Antibody mutants against a Rhodoblastus response regulator receiver domain

The target is a response regulator receiver domain-containing protein from Rhodoblastus: MSAICIIDDDCLIRLGIEMVLEDAGFRVRTFSSAAEFLQTGDFSDIDCILTDVEMPGGVTGLDLLAEMGGAAPACPIVVMTGKGEGSFRRAALALGARGYLEKPVPAPRLVAAVSDALRPAAPILAAE

The starting binder is an antibody Fv: VH: QITLKESGPTLVKPTQTLTLTCTFSGFSHRPDPPGSSWIRQPPGKALEWLASIYVRDHEMYNPSLKSRLTVTKDTSKNQVVLTMTNMDPVDTATYYCARILDAGLDYWGQGTLVTVSS VL: DIQMTQSPSSLSTSVGDRVTITCRASQDIDDYLAWYQQKPGKAPKLLIYDADNLQSGVASRFSGSGSGTDFTFTISSLQPEDVATYFCQQYNSFPLTFGQGTKLEIK

Computed backbone of the complex, before any changes:
């Protein structure tokens, strides 16, 4: 059972996403901020992170992506943002986001995006 | 290029269980088949979504048919299998599998007609 | 469940004509709607996603518009190879649902 971490400061959004993902057979953990998530210190039981971009408390979803992403990220990260905030999409993808979603996210798209993020990354074909 | 092909019986008797297989070809660099959906079309009627299966066997079913449907994935064979119990003549339809992209369906198999008759 | 109603159910027109097909959702589906083309004996082909985005490799004479409950699919200048049945599909909510289809023929 794949474990999804939801980070969003809106409790109704967290609950709605949690319900959709649990109905699709995911196990879910929720956090109200990126700072709260980072304070846990143990991410070994998380298969994918679904994070809002703009959150109060000084740590954004892009900051989280920059800290945990890179050339070989340990955990796929899918980014969510509000309607009309398309300027964040390019930055999120450049930082290695495995998906980008505009809220409100319809249930079929949410499940599809999380599922695709969980697929193994394409192999690097560079010769050694 | 990804291609999908449905296979299974074309004639099934009432009350029997239908098993259809969707085989994905053209994966060049990923070990899992992508998320996929099963859709059927009775003759002269609208398409009806049956079920979807995602990575790590996360599944969604049409609530009207959920008690009769099971979808499984065999990653080693690049296959998705639909099982539908207690078949009835009204279940006569062309059955398709299709790849999920952003919740839309971007590649479809050619379809297989399943006739349910005594 | 969200009901998708297409109009007309069939249409016969001439090469070069503008074709318009409509799809109405029973509930607001924002722009989470796709249009498919199915030629006789062939698998459906995705043409338009998210109401107005043209799928890669699809001819520019095809277009879509709308949001909410009312959606329009247009062929700007009908070609002989466009003879097919056209379907809309919503993916705003499970269960995924389709319009009943519009059969397009050339006079």
């Amino acid at each position: 059972m794949s474990a999804i971490c939801i980070i969003d400061d809106d409790c109704l959004i967290r609950l709605g996403i949690e319900m959709v993902l649990e109905d699709a057979g995911f196990r879910v953990r929720t956090f109200s901020s990126a700072a709260e998530f980072l304070q846990t210190g143990d991410f070994s039981d998380i298969d994918c992170i679904l994070t809002d971009v703009e959150m109060p408390g000084g740590v954004t979803g892009l900051d989280l992506l920059a800290e945990m992403g890179g050339a070989a990220p340990a955990c796929p990260i899918v980014v969510m943002t509000g309607k009309g905030e398309g300027s964040f999409r390019r930055a999120a993808l450049a930082l290695g986001a495995r998906g980008y979603l505009e809220k409100p996210v319809p249930a079929p798209r949410l499940v599809a995006a999380v599922s695709d993020a969980l697929r193994p990354a394409a192999p690097i074909l560079a010769a050694e | 290029q990804i291609t999908l092909k449905e296979s299974g019986p074309t004639l099934v008797k009432p009350t029997q269980t239908l098993t259809l297989t969707c085989t994905f070809s053209g994966f060049s660099h990923r070990p899992d088949p992508p998320g996929s959906s099963w859709i059927r079309q009775p003759p002269g009627k609208a398409l009806e979504w049956l079920a979807s299966i995602y990575v790590r066997d996360h599944e969604m079913y049409n609530p009207s048919l959920k008690s009769r449907l099971t979808v499984t994935k065999d990653t080693s064979k690049n296959q998705v299998v639909l099982t539908m119990t207690n078949m009835d003549p009204v279940d006569t339809a062309t059955y398709y599998c299709a790849r999920i992209l952003d919740a839309g369906l971007d590649y479809w198999g050619q379809g297989t007609l399943v006739t349910v008759s005594s | 469940d969200i009901q998708m109603t297409q109009s007309p159910s069939s249409l016969s027109t001439s090469v070069g004509d503008r074709v318009t097909i409509t799809c109405r959702a029973s509930q607001d589906i924002d722009d989470y709607l796709a249009w498919y083309q199915q030629k006789p004996g062939k698998a459906p082909k995705l043409l338009i996603y998210d109401a107005d985005n043209l799928q890669s490799g699809v001819a520019s004479r095809f277009s879509g518009s709308g949001s909410g409950t009312d959606f329009t699919f247009t062929i700007s200048s009908l070609q002989p190879e466009d003879v097919a049945t056209y379907f809309c599909q919503q993916y705003n909510s499970f269960p995924l649902t389709f319009g009943q289809g519009t059969k397009l023929e050339i006079k």

The site centres on the target's helical stretch from A107 to L118 and its flanking loops, with a second patch around S2, D23 to F26, and D47. Antibody residues are marked HC (heavy chain) or LC (light chain) and numbered sequentially along each chain. All structures and binding outcomes here are computed, not measured, and may be mistaken. Each mutant is made from and compared with the template, the best design so far.

1. Is HC D32S/H58Y a better binder, a worse one, or equivalent? The HC D32 backbone hydrogen-bonds to target R119, while HC H58 hydrogen-bonds to target S2 and the A24 backbone and rests against F26. It is predicted to be far worse, and the template stays. No reliable bound arrangement emerges, so the new contacts are unknown and neither mutation can be singled out.

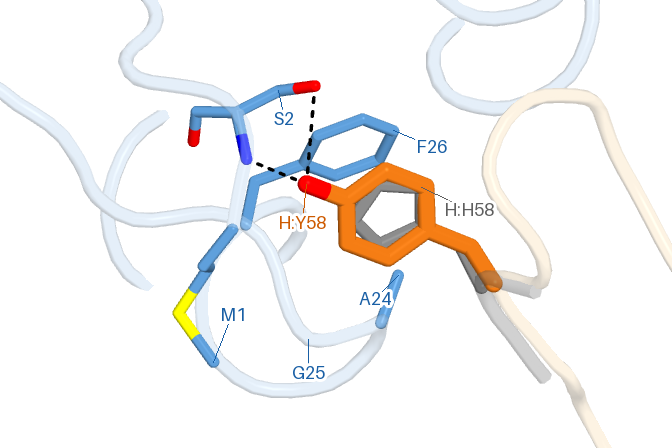
HC H58Y is shown near target S2, A24, G25 and F26, with the old side chain gray, the new one orange and target residues blue. Each close-up shows one of several predicted models, with close polar atoms joined by dashes; the text counts only contacts that most of the models share.

2. Is the effect of HC R30D on affinity positive, negative, or null? In CDR-H1, R30 lies against target R119, sits near R98 and hydrogen-bonds to the P120 backbone. The predicted effect is positive, and this mutant becomes the template. HC D30 forms a salt bridge with target R119, and HC R56 gains contact with target L118. Replacing repulsion between arginines with attraction probably explains the gain.

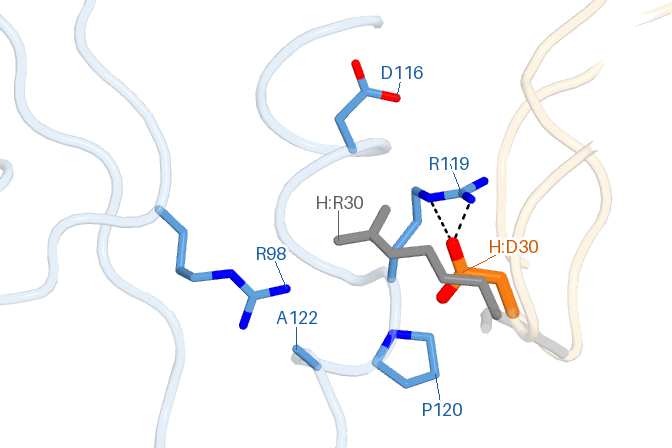
HC R30D is shown with target R98, D116, R119 and P120.

3. Is HC E59D/D102I favourable or unfavourable for binding? In CDR-H2, E59 only grazes target D23 and A24; in CDR-H3, the D102 backbone hydrogen-bonds to target R109. Neither: it is modelled as neutral and is not kept. HC D59 remains peripheral, while HC I102 retains the backbone bond and adds packing against target R109 and A113. That packing may be offset by losing a negative charge near the arginine.

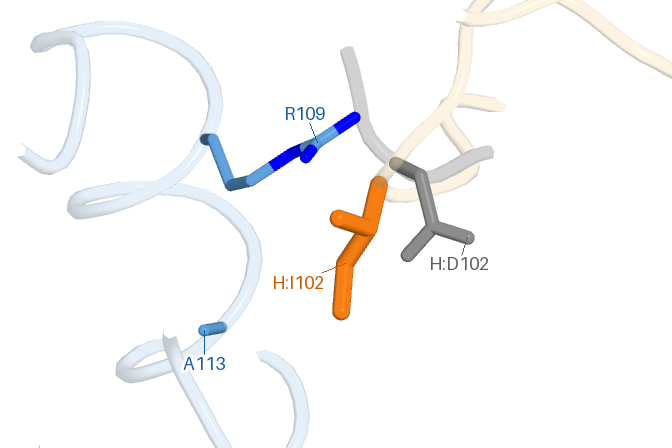
HC D102I is shown beside target R109 and A113.

4. Is it correct that LC Y91W outperforms the template? This CDR-L3 tyrosine makes only glancing contact with target P106, P108 and R109. No, it is predicted to underperform, so tyrosine stays. The larger tryptophan ring settles against target P108, but this added contact does not explain the decline.

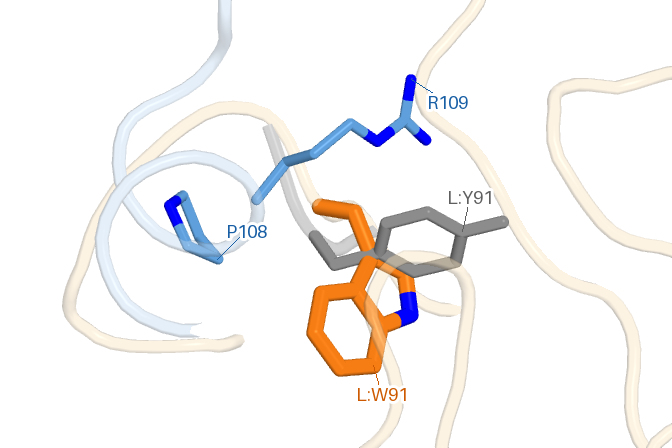
LC Y91W is shown with target P108 and R109.

5. Would HC D30P hurt the binder's grip? The template's aspartate forms a salt bridge with target R119. Yes, it is expected to weaken binding greatly, and it is dropped. Proline has no charge and scarcely reaches the arginine. The lost bridge is a likely cause, and proline's restricted backbone may also suit this loop poorly.

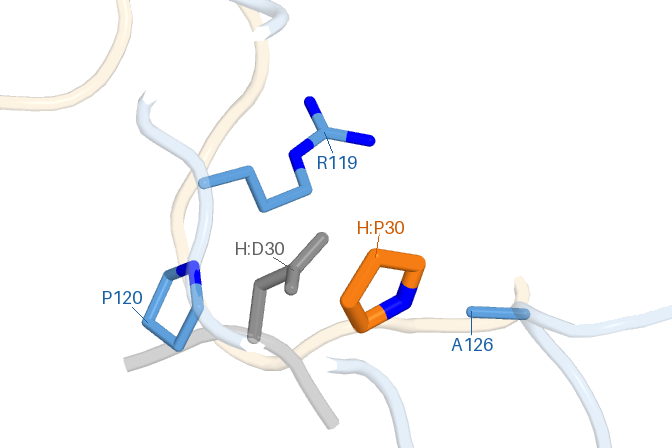
HC D30P is shown with target R119, P120 and A126.

6. Does HC P31D/LC L96Y make a better, worse, or equivalent binder? HC P31 rests on target P120, and LC L96, in CDR-L3, on target P108. The prediction is a worse binder, so the template stands. LC Y96 still meets target P108, but HC D31 hardly contacts target P120. The HC D30 bridge to target R119 disappears, as does HC R56 packing on target L118. Removing proline may loosen CDR-H1, though the two mutations are not tested apart.

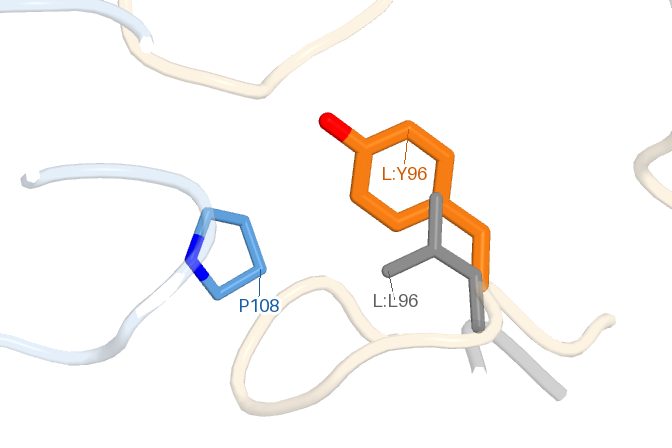
LC L96Y is shown next to target P108.

7. Does LC Y91H have a positive, negative, or null effect on affinity? The tyrosine just brushes target P106, P108 and R109. The computed effect is negative, and the mutation is discarded. Histidine brushes the same residues, so the contacts offer no clear reason.

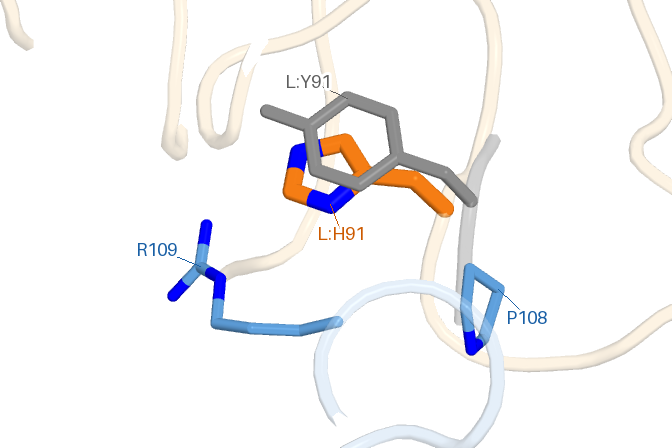
LC Y91H is shown with target P108 and R109.

8. Is HC E59K/LC Y32S favourable or unfavourable? HC E59 lies at the fringe of target D23 and A24, while LC Y32, in CDR-L1, leans on target P106 and R109. It is predicted to be favourable, and both mutations enter the template. HC K59 makes a backbone-to-backbone hydrogen bond with target A24, and HC H58 gains contacts with target S2 and G25. Target R109 gains a hydrogen bond with LC S32 and a salt bridge with LC D31, but loses its bond to the HC D102 backbone. Serine may give the arginine room to reach polar partners, and lysine may suit the nearby acidic target D23, but the credit cannot be divided.

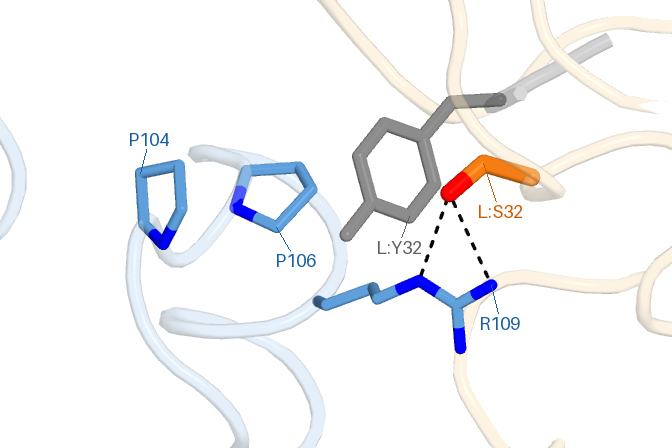
LC Y32S is shown with target P104, P106 and R109.

9. Would HC Y54F/R56E loosen the hold on the target? In CDR-H2, Y54 sits against target V111 and S115, and R56 forms a salt bridge with target D47. Yes, predicted binding falls sharply, and neither mutation is kept. HC F54 preserves the packing and also meets target A112, whereas HC E56 loses the bridge and merely skims target S2. Placing an acid near target D47 is the likelier cause, although losing the tyrosine hydroxyl could contribute.

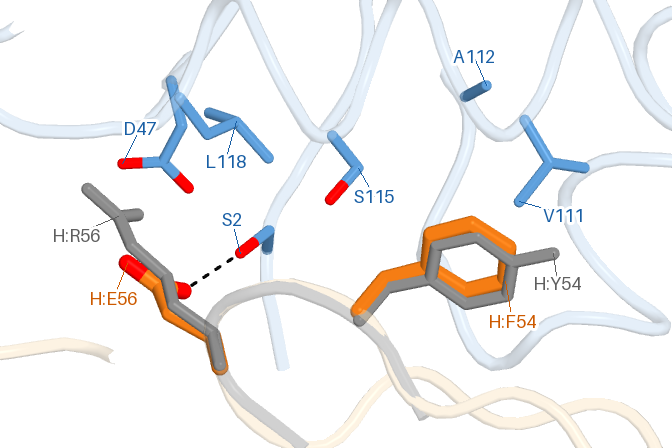
HC Y54F/R56E is shown with target S2, D47, V111, A112 and S115.

10. Is it correct that HC G35D binds better than the template? This CDR-H1 glycine has no consistent contact with the target. Yes, it is predicted to bind far better, and it becomes the template. HC D35 hydrogen-bonds to target S115 and forms a salt bridge with R119. The HC D32 and P33 backbones also bond to that arginine, and HC H29 meets target A122, though HC H58 loses its bond to target G25. The aspartate probably helps hold the arginine where the loop can surround it.

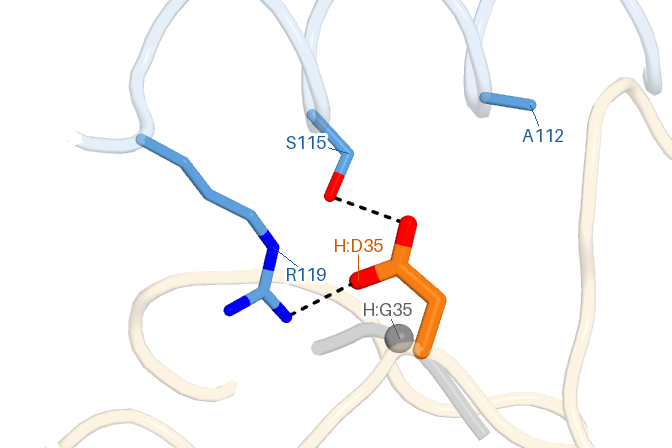
HC G35D is shown with target A112, S115 and R119.

11. How does LC Y91P rate as a binder: better, worse, or equivalent? In this template the tyrosine lies against target R109. It is computed to be about equivalent and is not adopted. Proline only grazes target P106 and P108; LC D31 and S32 lose their bonds to target R109, and LC N92 leaves target P106. The contacts do not explain why these losses cost so little.

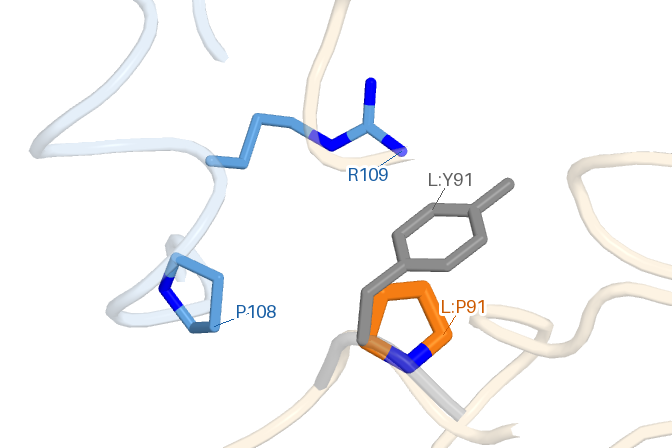
LC Y91P is shown with target P108 and R109.

12. Is the effect of HC M60R positive, negative, or null? This CDR-H2 methionine rests against target D23 and A24. The predicted effect is essentially null, so methionine stays. Arginine covers the same residues without forming a salt bridge to the aspartate, which may be why its charge brings no benefit.

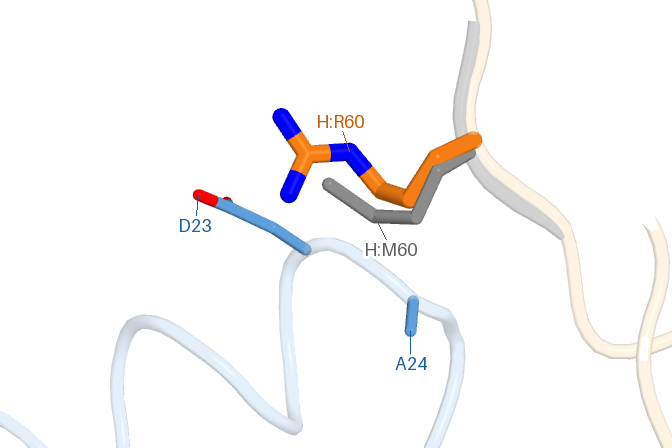
HC M60R is shown beside target D23 and A24.

13. Does LC Y91L/F94Y favour or disfavour binding? In CDR-L3, Y91 contacts target R109, and F94 covers target A107 and P108. It looks neutral in the prediction, and the template is unchanged. LC L91 lightly touches target P106 and P108, while LC Y94 keeps its packing and extends to target V111. HC D102 gains contact with target R109, but HC A103 loses target P108 and R109, and HC Y54 loses target A112. The gains and losses may cancel.

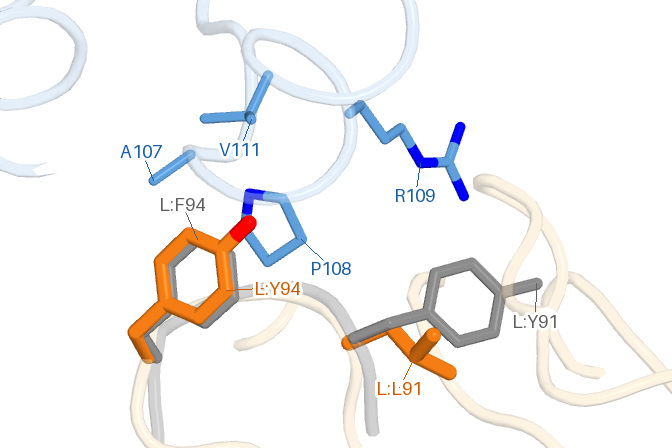
LC Y91L/F94Y is shown with target A107, P108, R109 and V111.

14. Is it correct that HC M60N/LC N92F outperforms the template? HC M60 lies against target D23 and A24, and LC N92, in CDR-L3, against target P106. No, predicted performance is on par, and the pair is not kept. HC N60 retains only target A24. LC F92 keeps target P106 and adds a backbone-to-backbone hydrogen bond with A107, while HC H29 picks up target A121. These may be small changes that balance out.

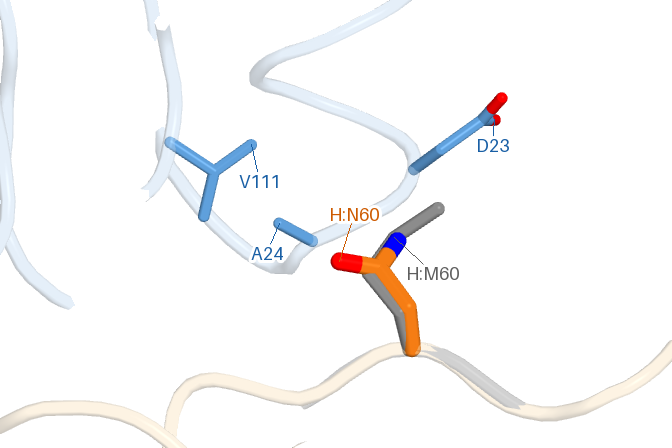
HC M60N is shown with target D23, A24 and V111.

The best design is mutant 10, which carries HC R30D/G35D/E59K and LC Y32S and is predicted to bind far better than the start: VH: QITLKESGPTLVKPTQTLTLTCTFSGFSHDPDPPDSSWIRQPPGKALEWLASIYVRDHKMYNPSLKSRLTVTKDTSKNQVVLTMTNMDPVDTATYYCARILDAGLDYWGQGTLVTVSS VL: DIQMTQSPSSLSTSVGDRVTITCRASQDIDDSLAWYQQKPGKAPKLLIYDADNLQSGVASRFSGSGSGTDFTFTISSLQPEDVATYFCQQYNSFPLTFGQGTKLEIK

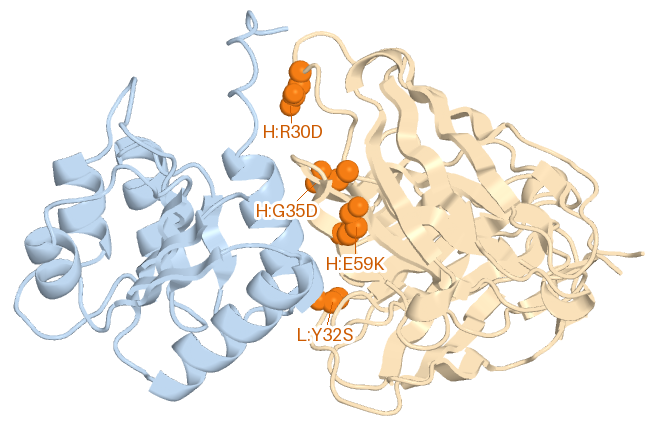
The final complex is shown with the target pale blue, the binder pale orange and side chains that differ from the start as orange spheres.

What does this target want from a binder? The predictions favour acidic and small polar side chains around two of its arginines. Target R119 is best served by aspartates at HC 30 and 35, each supported by a single-mutation comparison. Target R109 pairs with LC D31, D50 and S32, although the serine's benefit is seen only together with HC K59.

Elsewhere, the favoured design matches charges, with HC R56 facing target D47 and LC D30 facing target K83. HC H58 hydrogen-bonds to target S2 and A24. Aromatic or nonpolar side chains at HC Y54, V55 and A103 and LC F94 and L96 cover the target helix.

The predictions argue against arginine or proline at HC 30, and against tryptophan or histidine at LC 91, at least while LC Y32 is present. They also disfavour HC D32S/H58Y, HC Y54F/R56E and HC P31D/LC L96Y as pairs. HC 60 appears tolerant, and extra packing does not reliably help: the clearest predicted gains come from placing negative charge beside target R119.